Interviewer: The target is a thioredoxin-like fold domain-containing protein from unclassified Planctomycetota.

Target sequence: MTVAIFGKEDCQICKAARKKIAFFLGKWGLSGKVATKFYDMSTVDGMAEGAFHDVLEIPTTIIFAGEKSLARWEGKLPPSSELGAHLQNSLK

Starting minibinder: GYYSPEEIEKLLRRNLRNFSSAVQRIAIRFVIGLLRDPDNISRRDITEFAKAYKSLSREERKRLLKAIIEVFPENKRYKAVRYVIRLLRQ

Modelled complex:
């Protein structure tokens, strides 16, 4: 299970999303069980990954179970309750 | 500046060297059309590109998108990738 974050290094809301996700993974004891991956949309590799997943705004957060997309939030931080519902329920 | 069509084709063939000649030709025609006039790309060119794209594996699709994005000026790459996504959704 992977939490993918599409954004830019100089984007304040993207930084907040990364911090929020890292904080709650730690709080829920999931840091070793749920991977996080940041796709930098200022790079060609990040743009290509974003295009593949139809990313239109940053930050965009997608929860993947393998190739399956479980949840997606565009242009905003994932609400902690929704994030927890997907990550804690999927692992229980 | 913009690259000439010849310069764009040269860059694309280099970036797409591991793809078939058919995919290269289809992608080059699509990208040159997109750079020339994004609002007037022929339906045939869009359809052929979409079919070629859908015939590729997931990893090949990512490599194709990367190859295409690289030929755009840096300040237009994000807008270009969004537009390509929309065209592929048709």

Designer: Every structure and outcome here is computed, and none has been tested experimentally.

Interviewer: In the binder's fourth helix, Ile69 rests against the target's Val44, Met47 and Ala48. Does I69L leave binding intact?

Designer: No, it impairs predicted binding, and no reliable pose emerges. Leucine is just as hydrophobic, so this patch probably favors isoleucine's shape.

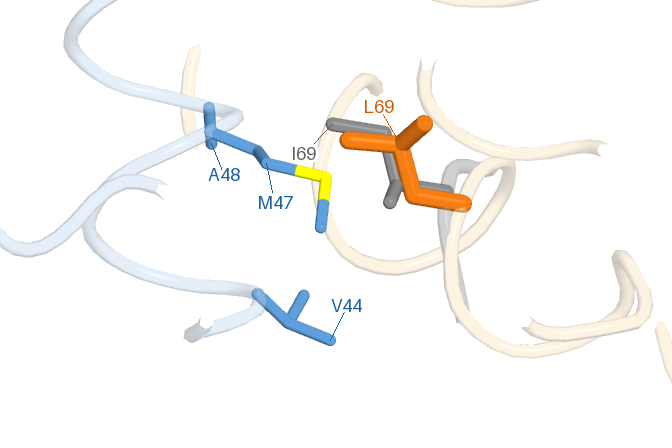
I69L near target Val44, Met47 and Ala48, with the old side chain gray, the new one orange and target residues blue. Dashes in these pictures mark polar contacts in a single prediction; only those that persist from model to model count as bonds in the text.

Interviewer: In the fifth helix, Tyr78 touches target Met41 and hydrogen-bonds to Leu56's backbone, while Arg89 forms a salt bridge with target Asp54. Is the variant with Y78F and R89E a better binder?

Designer: No, it's predicted to be poorer, with uncertain placement. Losing the hydroxyl or setting a negative charge beside Asp54 could be responsible.

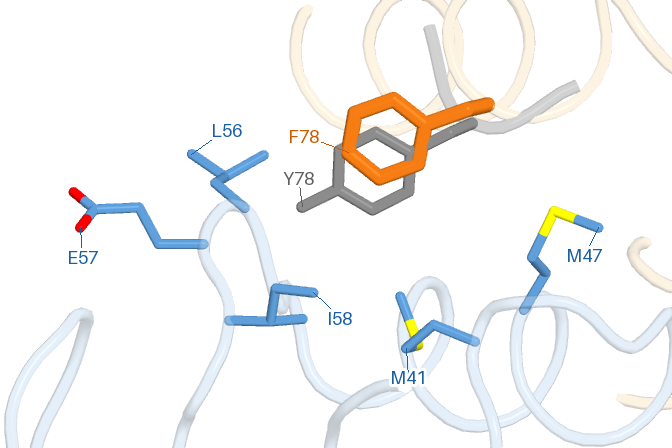
Y78F near target Met41, Met47 and Leu56.

Interviewer: Binder Arg77, also in helix five, lies against target Val44 and Met47. Is R77Y an upgrade or a downgrade?

Designer: A predicted downgrade, without a dependable pose. A rigid ring may fit there less easily than arginine's flexible stem.

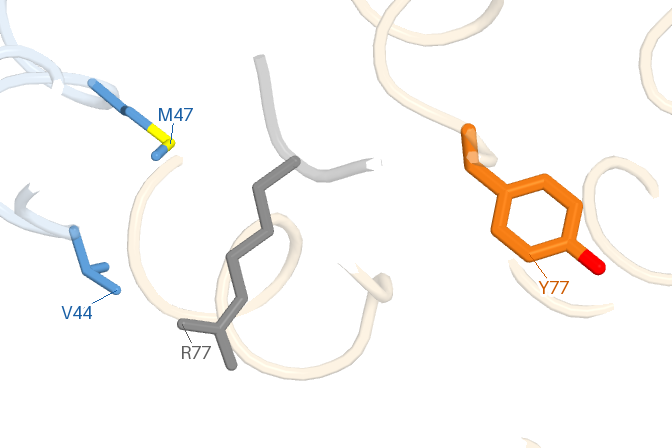
R77Y, laid onto the earlier pose, near target Val44 and Met47.

Interviewer: Binder Tyr53, in helix three, grazes target Phe52, and Arg82, in helix five, grazes target Leu56. Do Y53I and R82Y together improve or worsen binding?

Designer: They worsen it in the prediction, leaving the pose unsettled. Such light contacts explain little, and neither mutation can be singled out.

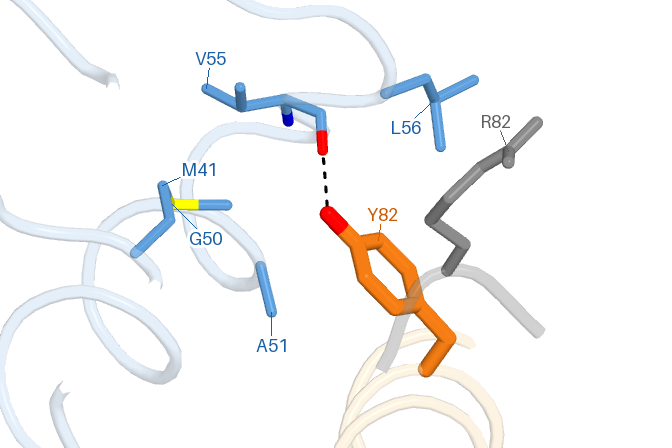
R82Y near target Ala51, Val55 and Leu56.

Interviewer: Lys62, in helix four, contacts target Phe52 and forms a salt bridge with Glu49. Does binding survive K62Y?

Designer: It's predicted to suffer, and the binder finds no convincing position. Tyrosine lacks the positive charge that Glu49 probably favors.

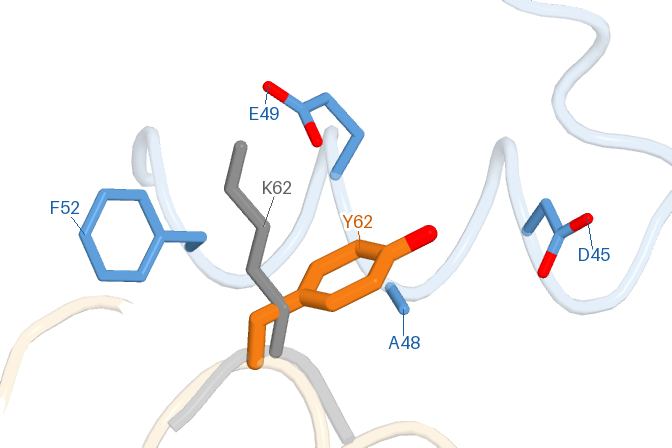
K62Y near target Glu49 and Phe52.

Interviewer: Arg58, in the same helix, leans on target Phe52 and pairs with Glu67. Does R58F make a better binder?

Designer: No, a poorer one by prediction, with no trustworthy pose. Any ring contact with Phe52 apparently cannot replace the salt bridge.

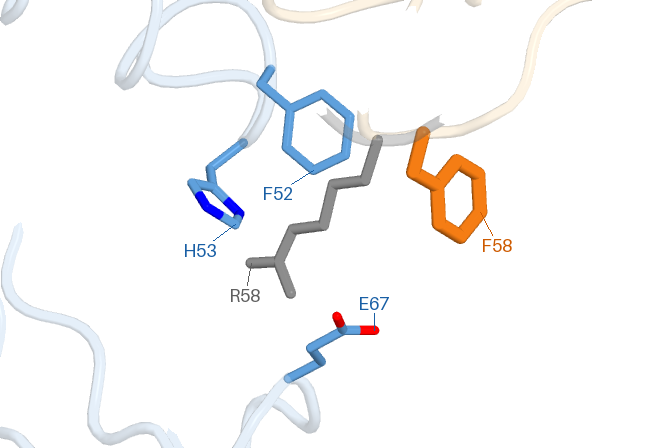
R58F near target Phe52, His53 and Glu67.

Interviewer: Further along, binder Lys66 touches target Val44 and forms a salt bridge with Asp45. Is K66R an upgrade or a downgrade?

Designer: A predicted upgrade, so this variant becomes the incumbent. Arginine keeps the same partners, so the contacts alone don't explain the gain. Its broad guanidinium group may engage the carboxylate better.

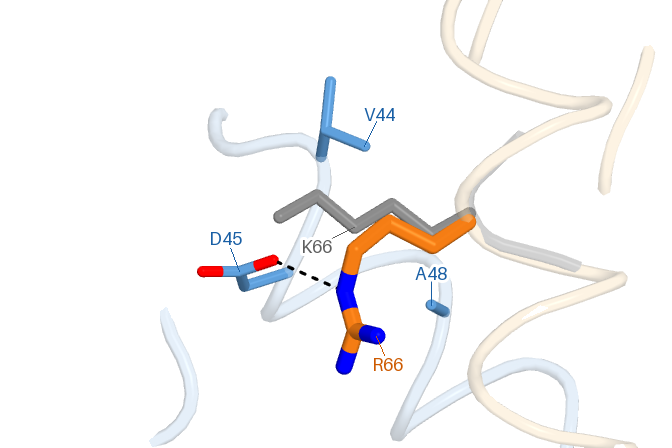
K66R near target Val44, Asp45 and Ala48.

Interviewer: Ile85, in helix five, sits against target Ala51, Asp54 and Leu56. Does I85F improve or worsen binding?

Designer: It sharply worsens predicted binding, and no clear pose remains. The ring is probably too bulky for that space.

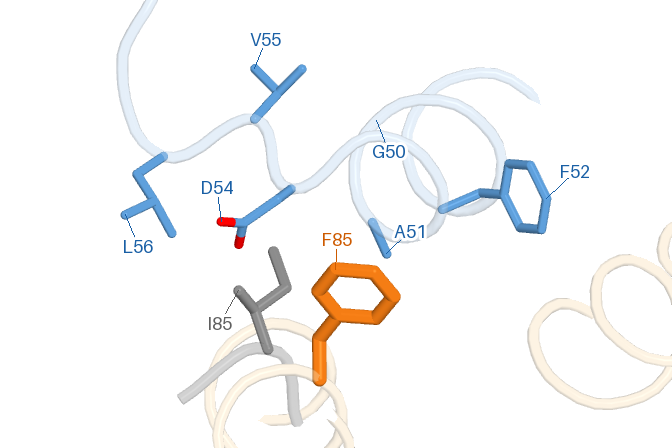
I85F near target Ala51, Asp54 and Leu56.

Interviewer: In the incumbent, Tyr78 rests on target Met41. Does Y78F alone leave binding intact?

Designer: Yes, predicted binding is essentially untouched, and the incumbent stays. Phenylalanine only brushes target Met41, Met47 and Leu56, and binder Arg89 loses its salt bridge to Asp54. The hydroxyl looks dispensable, which casts suspicion on R89E in the earlier pair, though that variant lacked K66R.

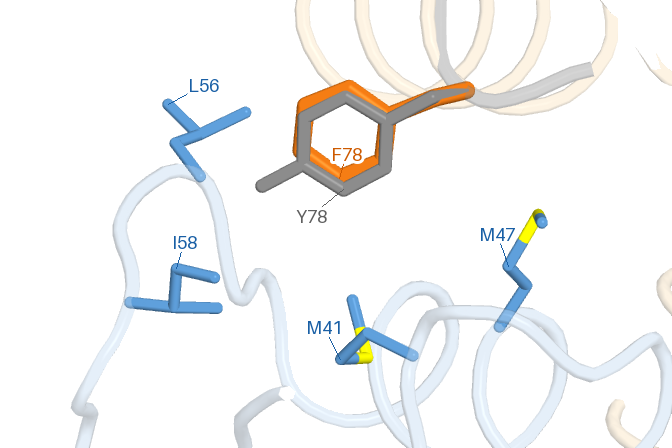
Y78F near target Met41, Met47, Leu56 and Ile58.

Interviewer: Binder Lys62 still meets target Glu49 and Phe52. Is the K62P variant a better binder than the incumbent?

Designer: No, it's predicted to be far poorer, with no credible pose. Proline removes the charge, as tyrosine does, and may also distort the helix.

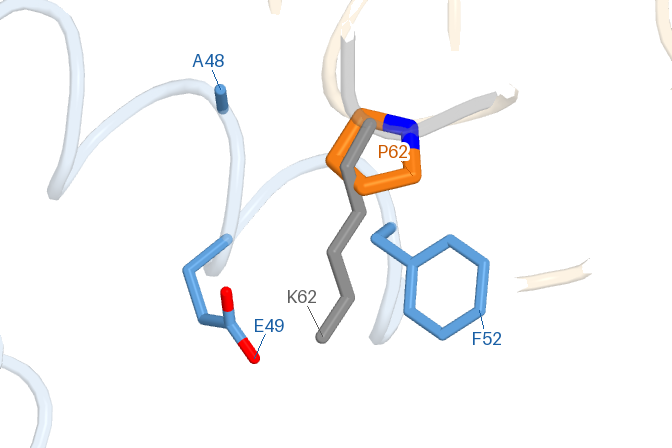
K62P, laid onto the earlier pose, near target Ala48, Glu49 and Phe52.

Interviewer: Binder Arg66 touches target Val44 and pairs with Asp45. Is R66Y an upgrade or a downgrade?

Designer: A large predicted downgrade, and the placement becomes unreliable. Lysine and arginine both offer Asp45 a positive partner, so losing that charge is the likely cause.

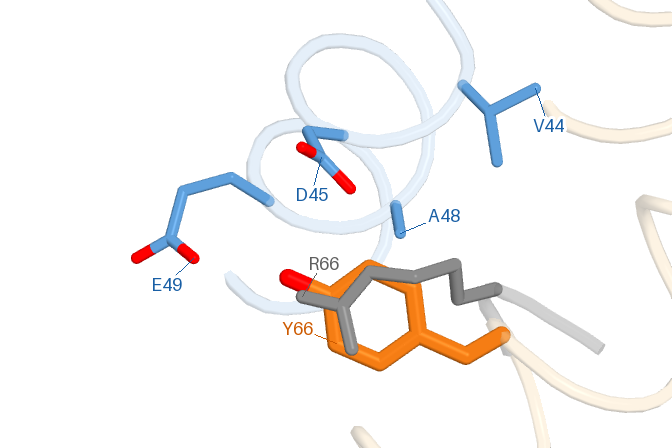
R66Y near target Val44, Asp45 and Ala48.

Interviewer: Near the binder's C-terminus, Arg89 has its salt bridge to target Asp54. Does R89N improve or worsen binding?

Designer: It improves predicted binding and joins K66R in the incumbent. Asparagine hydrogen-bonds to Asp54 instead. A short, neutral donor may be easier to hold in place than a long arginine, without the repulsion expected from glutamate.

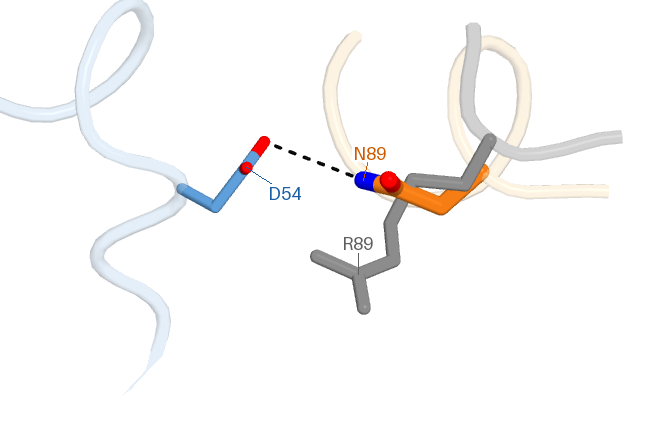
R89N near target Asp54.

Interviewer: Binder Ile85 now contacts target Ala51, Asp54, Val55 and Leu56. Does I85V leave binding intact?

Designer: No, it weakens it in the prediction. Valine keeps the other partners but misses Val55. Being a carbon smaller, it probably underfills a space that phenylalanine overfills.

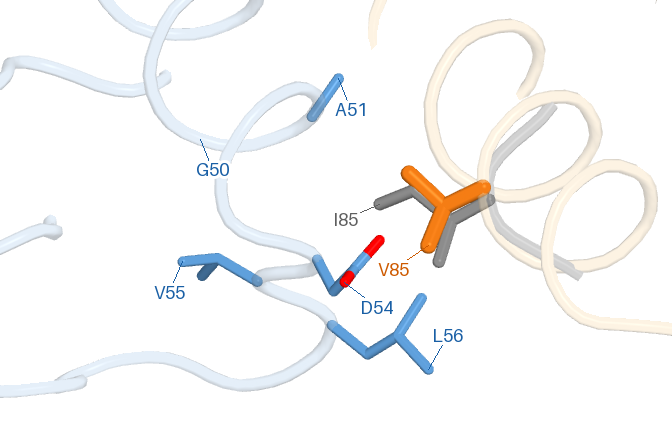
I85V near target Ala51, Asp54, Val55 and Leu56.

Interviewer: Binder Arg82 now lies along target Leu56 and hydrogen-bonds to its backbone. Does R82A give a better binder?

Designer: No, a much poorer one by prediction. Alanine only skims target Ala51, Val55 and Leu56. Binder Leu65 also loses target Ala48, and binder Tyr78 loses target Lys8. A long side chain over Leu56 may help seat both helices.

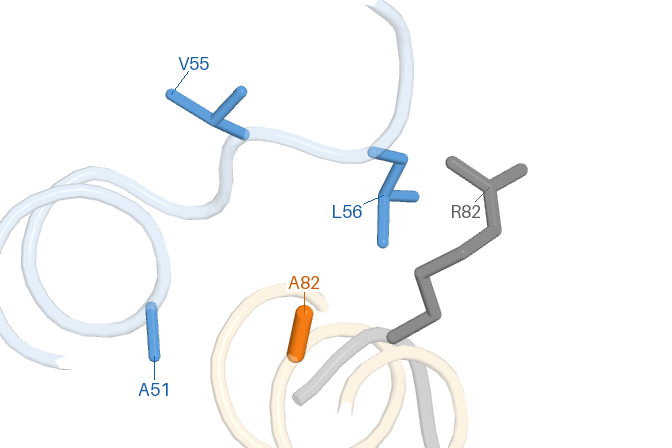
R82A near target Ala51, Val55 and Leu56, with the old binder laid onto the new pose.

Interviewer: With K66R and R89N in place, Lys62 retains its contacts with target Glu49 and Phe52. Is K62Y an upgrade or a downgrade here?

Designer: A steep predicted downgrade, again without a secure pose. The gains elsewhere apparently don't make up for leaving Glu49 unpaired.

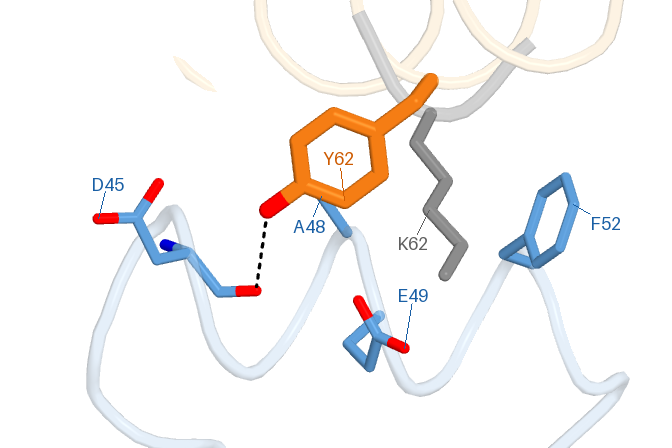
K62Y near target Asp45, Ala48, Glu49 and Phe52.

Interviewer: Back to binder Ile85, against target Ala51, Asp54, Val55 and Leu56. Does I85R improve or worsen binding?

Designer: It greatly worsens predicted binding. Arginine gains a salt bridge with Asp54 and keeps Leu56, but gives up Ala51 and Val55. Binder Val81 also loses Ala51, and Arg82 loses its hydrogen bond to Leu56. A snug hydrophobic fit seems to matter more here than an extra charge pair.

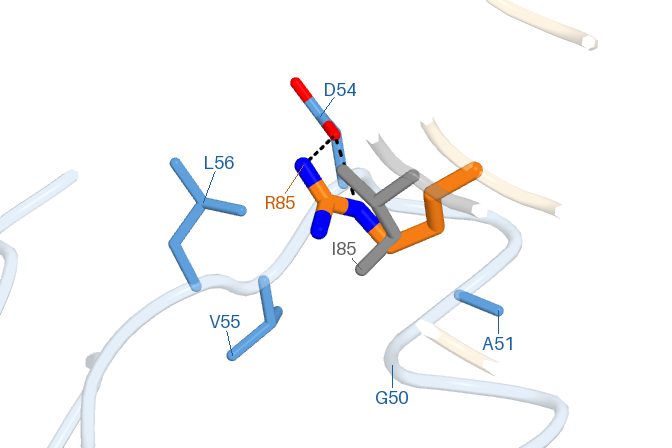
I85R near target Ala51, Asp54, Val55 and Leu56.

Interviewer: Binder Arg58 meets target Phe52 and Glu67, while Arg77 meets target Val44 and Met47. Do R58F and R77K together leave binding intact?

Designer: No, predicted binding falls steeply and the pose is uncertain. R58F is already unfavorable alone in the starting design, so it is a plausible cause, but the share of R77K is unknown.

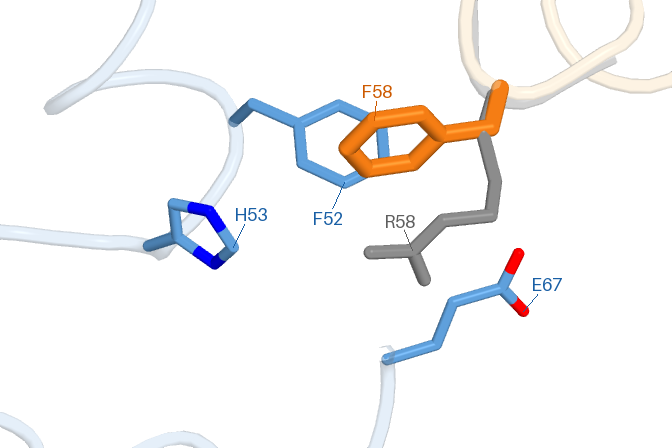
R58F near target Phe52, His53 and Glu67.

Interviewer: In helix five, Ala80 has no lasting target contact, while Arg82 has its packing and backbone hydrogen bond at target Leu56. Is the variant with A80D and R82K a better binder?

Designer: Yes, it's predicted to be better, and both mutations are kept. Asp80 makes no consistent contact either, while Lys82 stays against Leu56 without the hydrogen bond. Binder Tyr78 gains target Met47, and binder Arg86 gains Leu56. Meanwhile, binder Leu65 leaves Ala48, Val81 leaves Ala51, and Lys62 loses packing against Glu49 but keeps the salt bridge. The helices may settle slightly differently, though neither mutation can be credited alone.

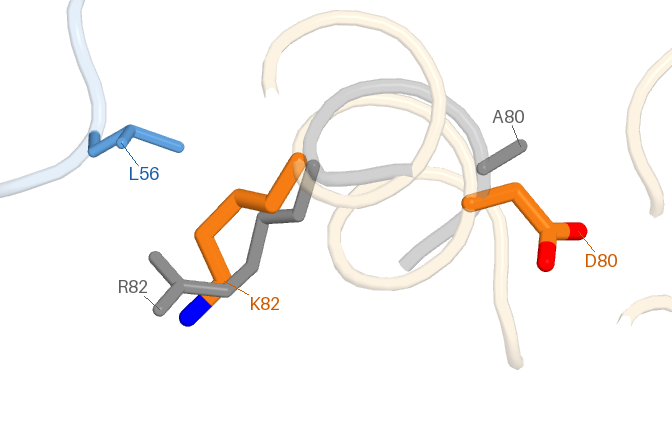
R82K and A80D, shown with target Leu56.

Interviewer: Which design comes out best overall?

Designer: That one, carrying K66R, A80D, R82K and R89N. It is predicted to bind far better than the start, with a confidently modelled interface.

Final sequence: GYYSPEEIEKLLRRNLRNFSSAVQRIAIRFVIGLLRDPDNISRRDITEFAKAYKSLSREERKRLLRAIIEVFPENKRYKDVKYVIRLLNQ

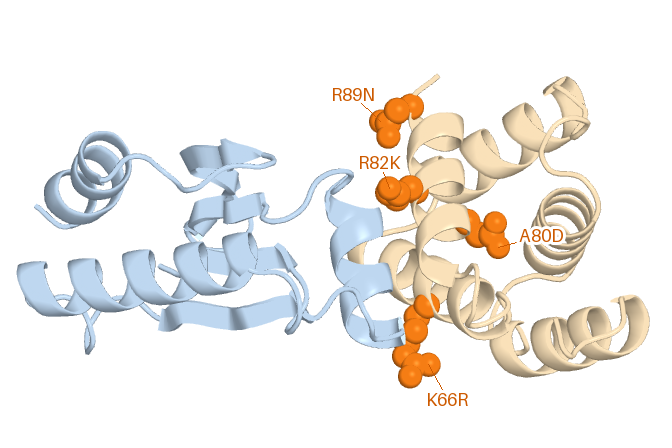
The final complex, with the target pale blue, the binder pale orange and side chains that differ from the start as orange spheres.

Interviewer: What does this target want from a binder?

Designer: The predictions favor two helices covering a hydrophobic patch, with positive charges meeting the acids around it. On helix four, Arg58, Lys62 and Arg66 pair with target Glu67, Glu49 and Asp45 respectively, while Arg61 and Leu65 rest on target Phe52.

For packing, they favor isoleucine at binder position 69, against target Val44, Met47 and Ala48, and at 85, against Ala51 and Leu56. Position 77 suits arginine, 78 accepts tyrosine or phenylalanine, and 82 seems to need a long side chain such as lysine or arginine over Leu56. At 89, asparagine is the preferred partner for target Asp54.

They disfavor aromatic replacements for the basic residues at 58, 62, 66 and 77, proline at 62, alanine at 82 and possibly an acid at 89. Even conservative substitutions for the two isoleucines lower predicted binding, and a new salt bridge from 85 doesn't repay the packing it costs.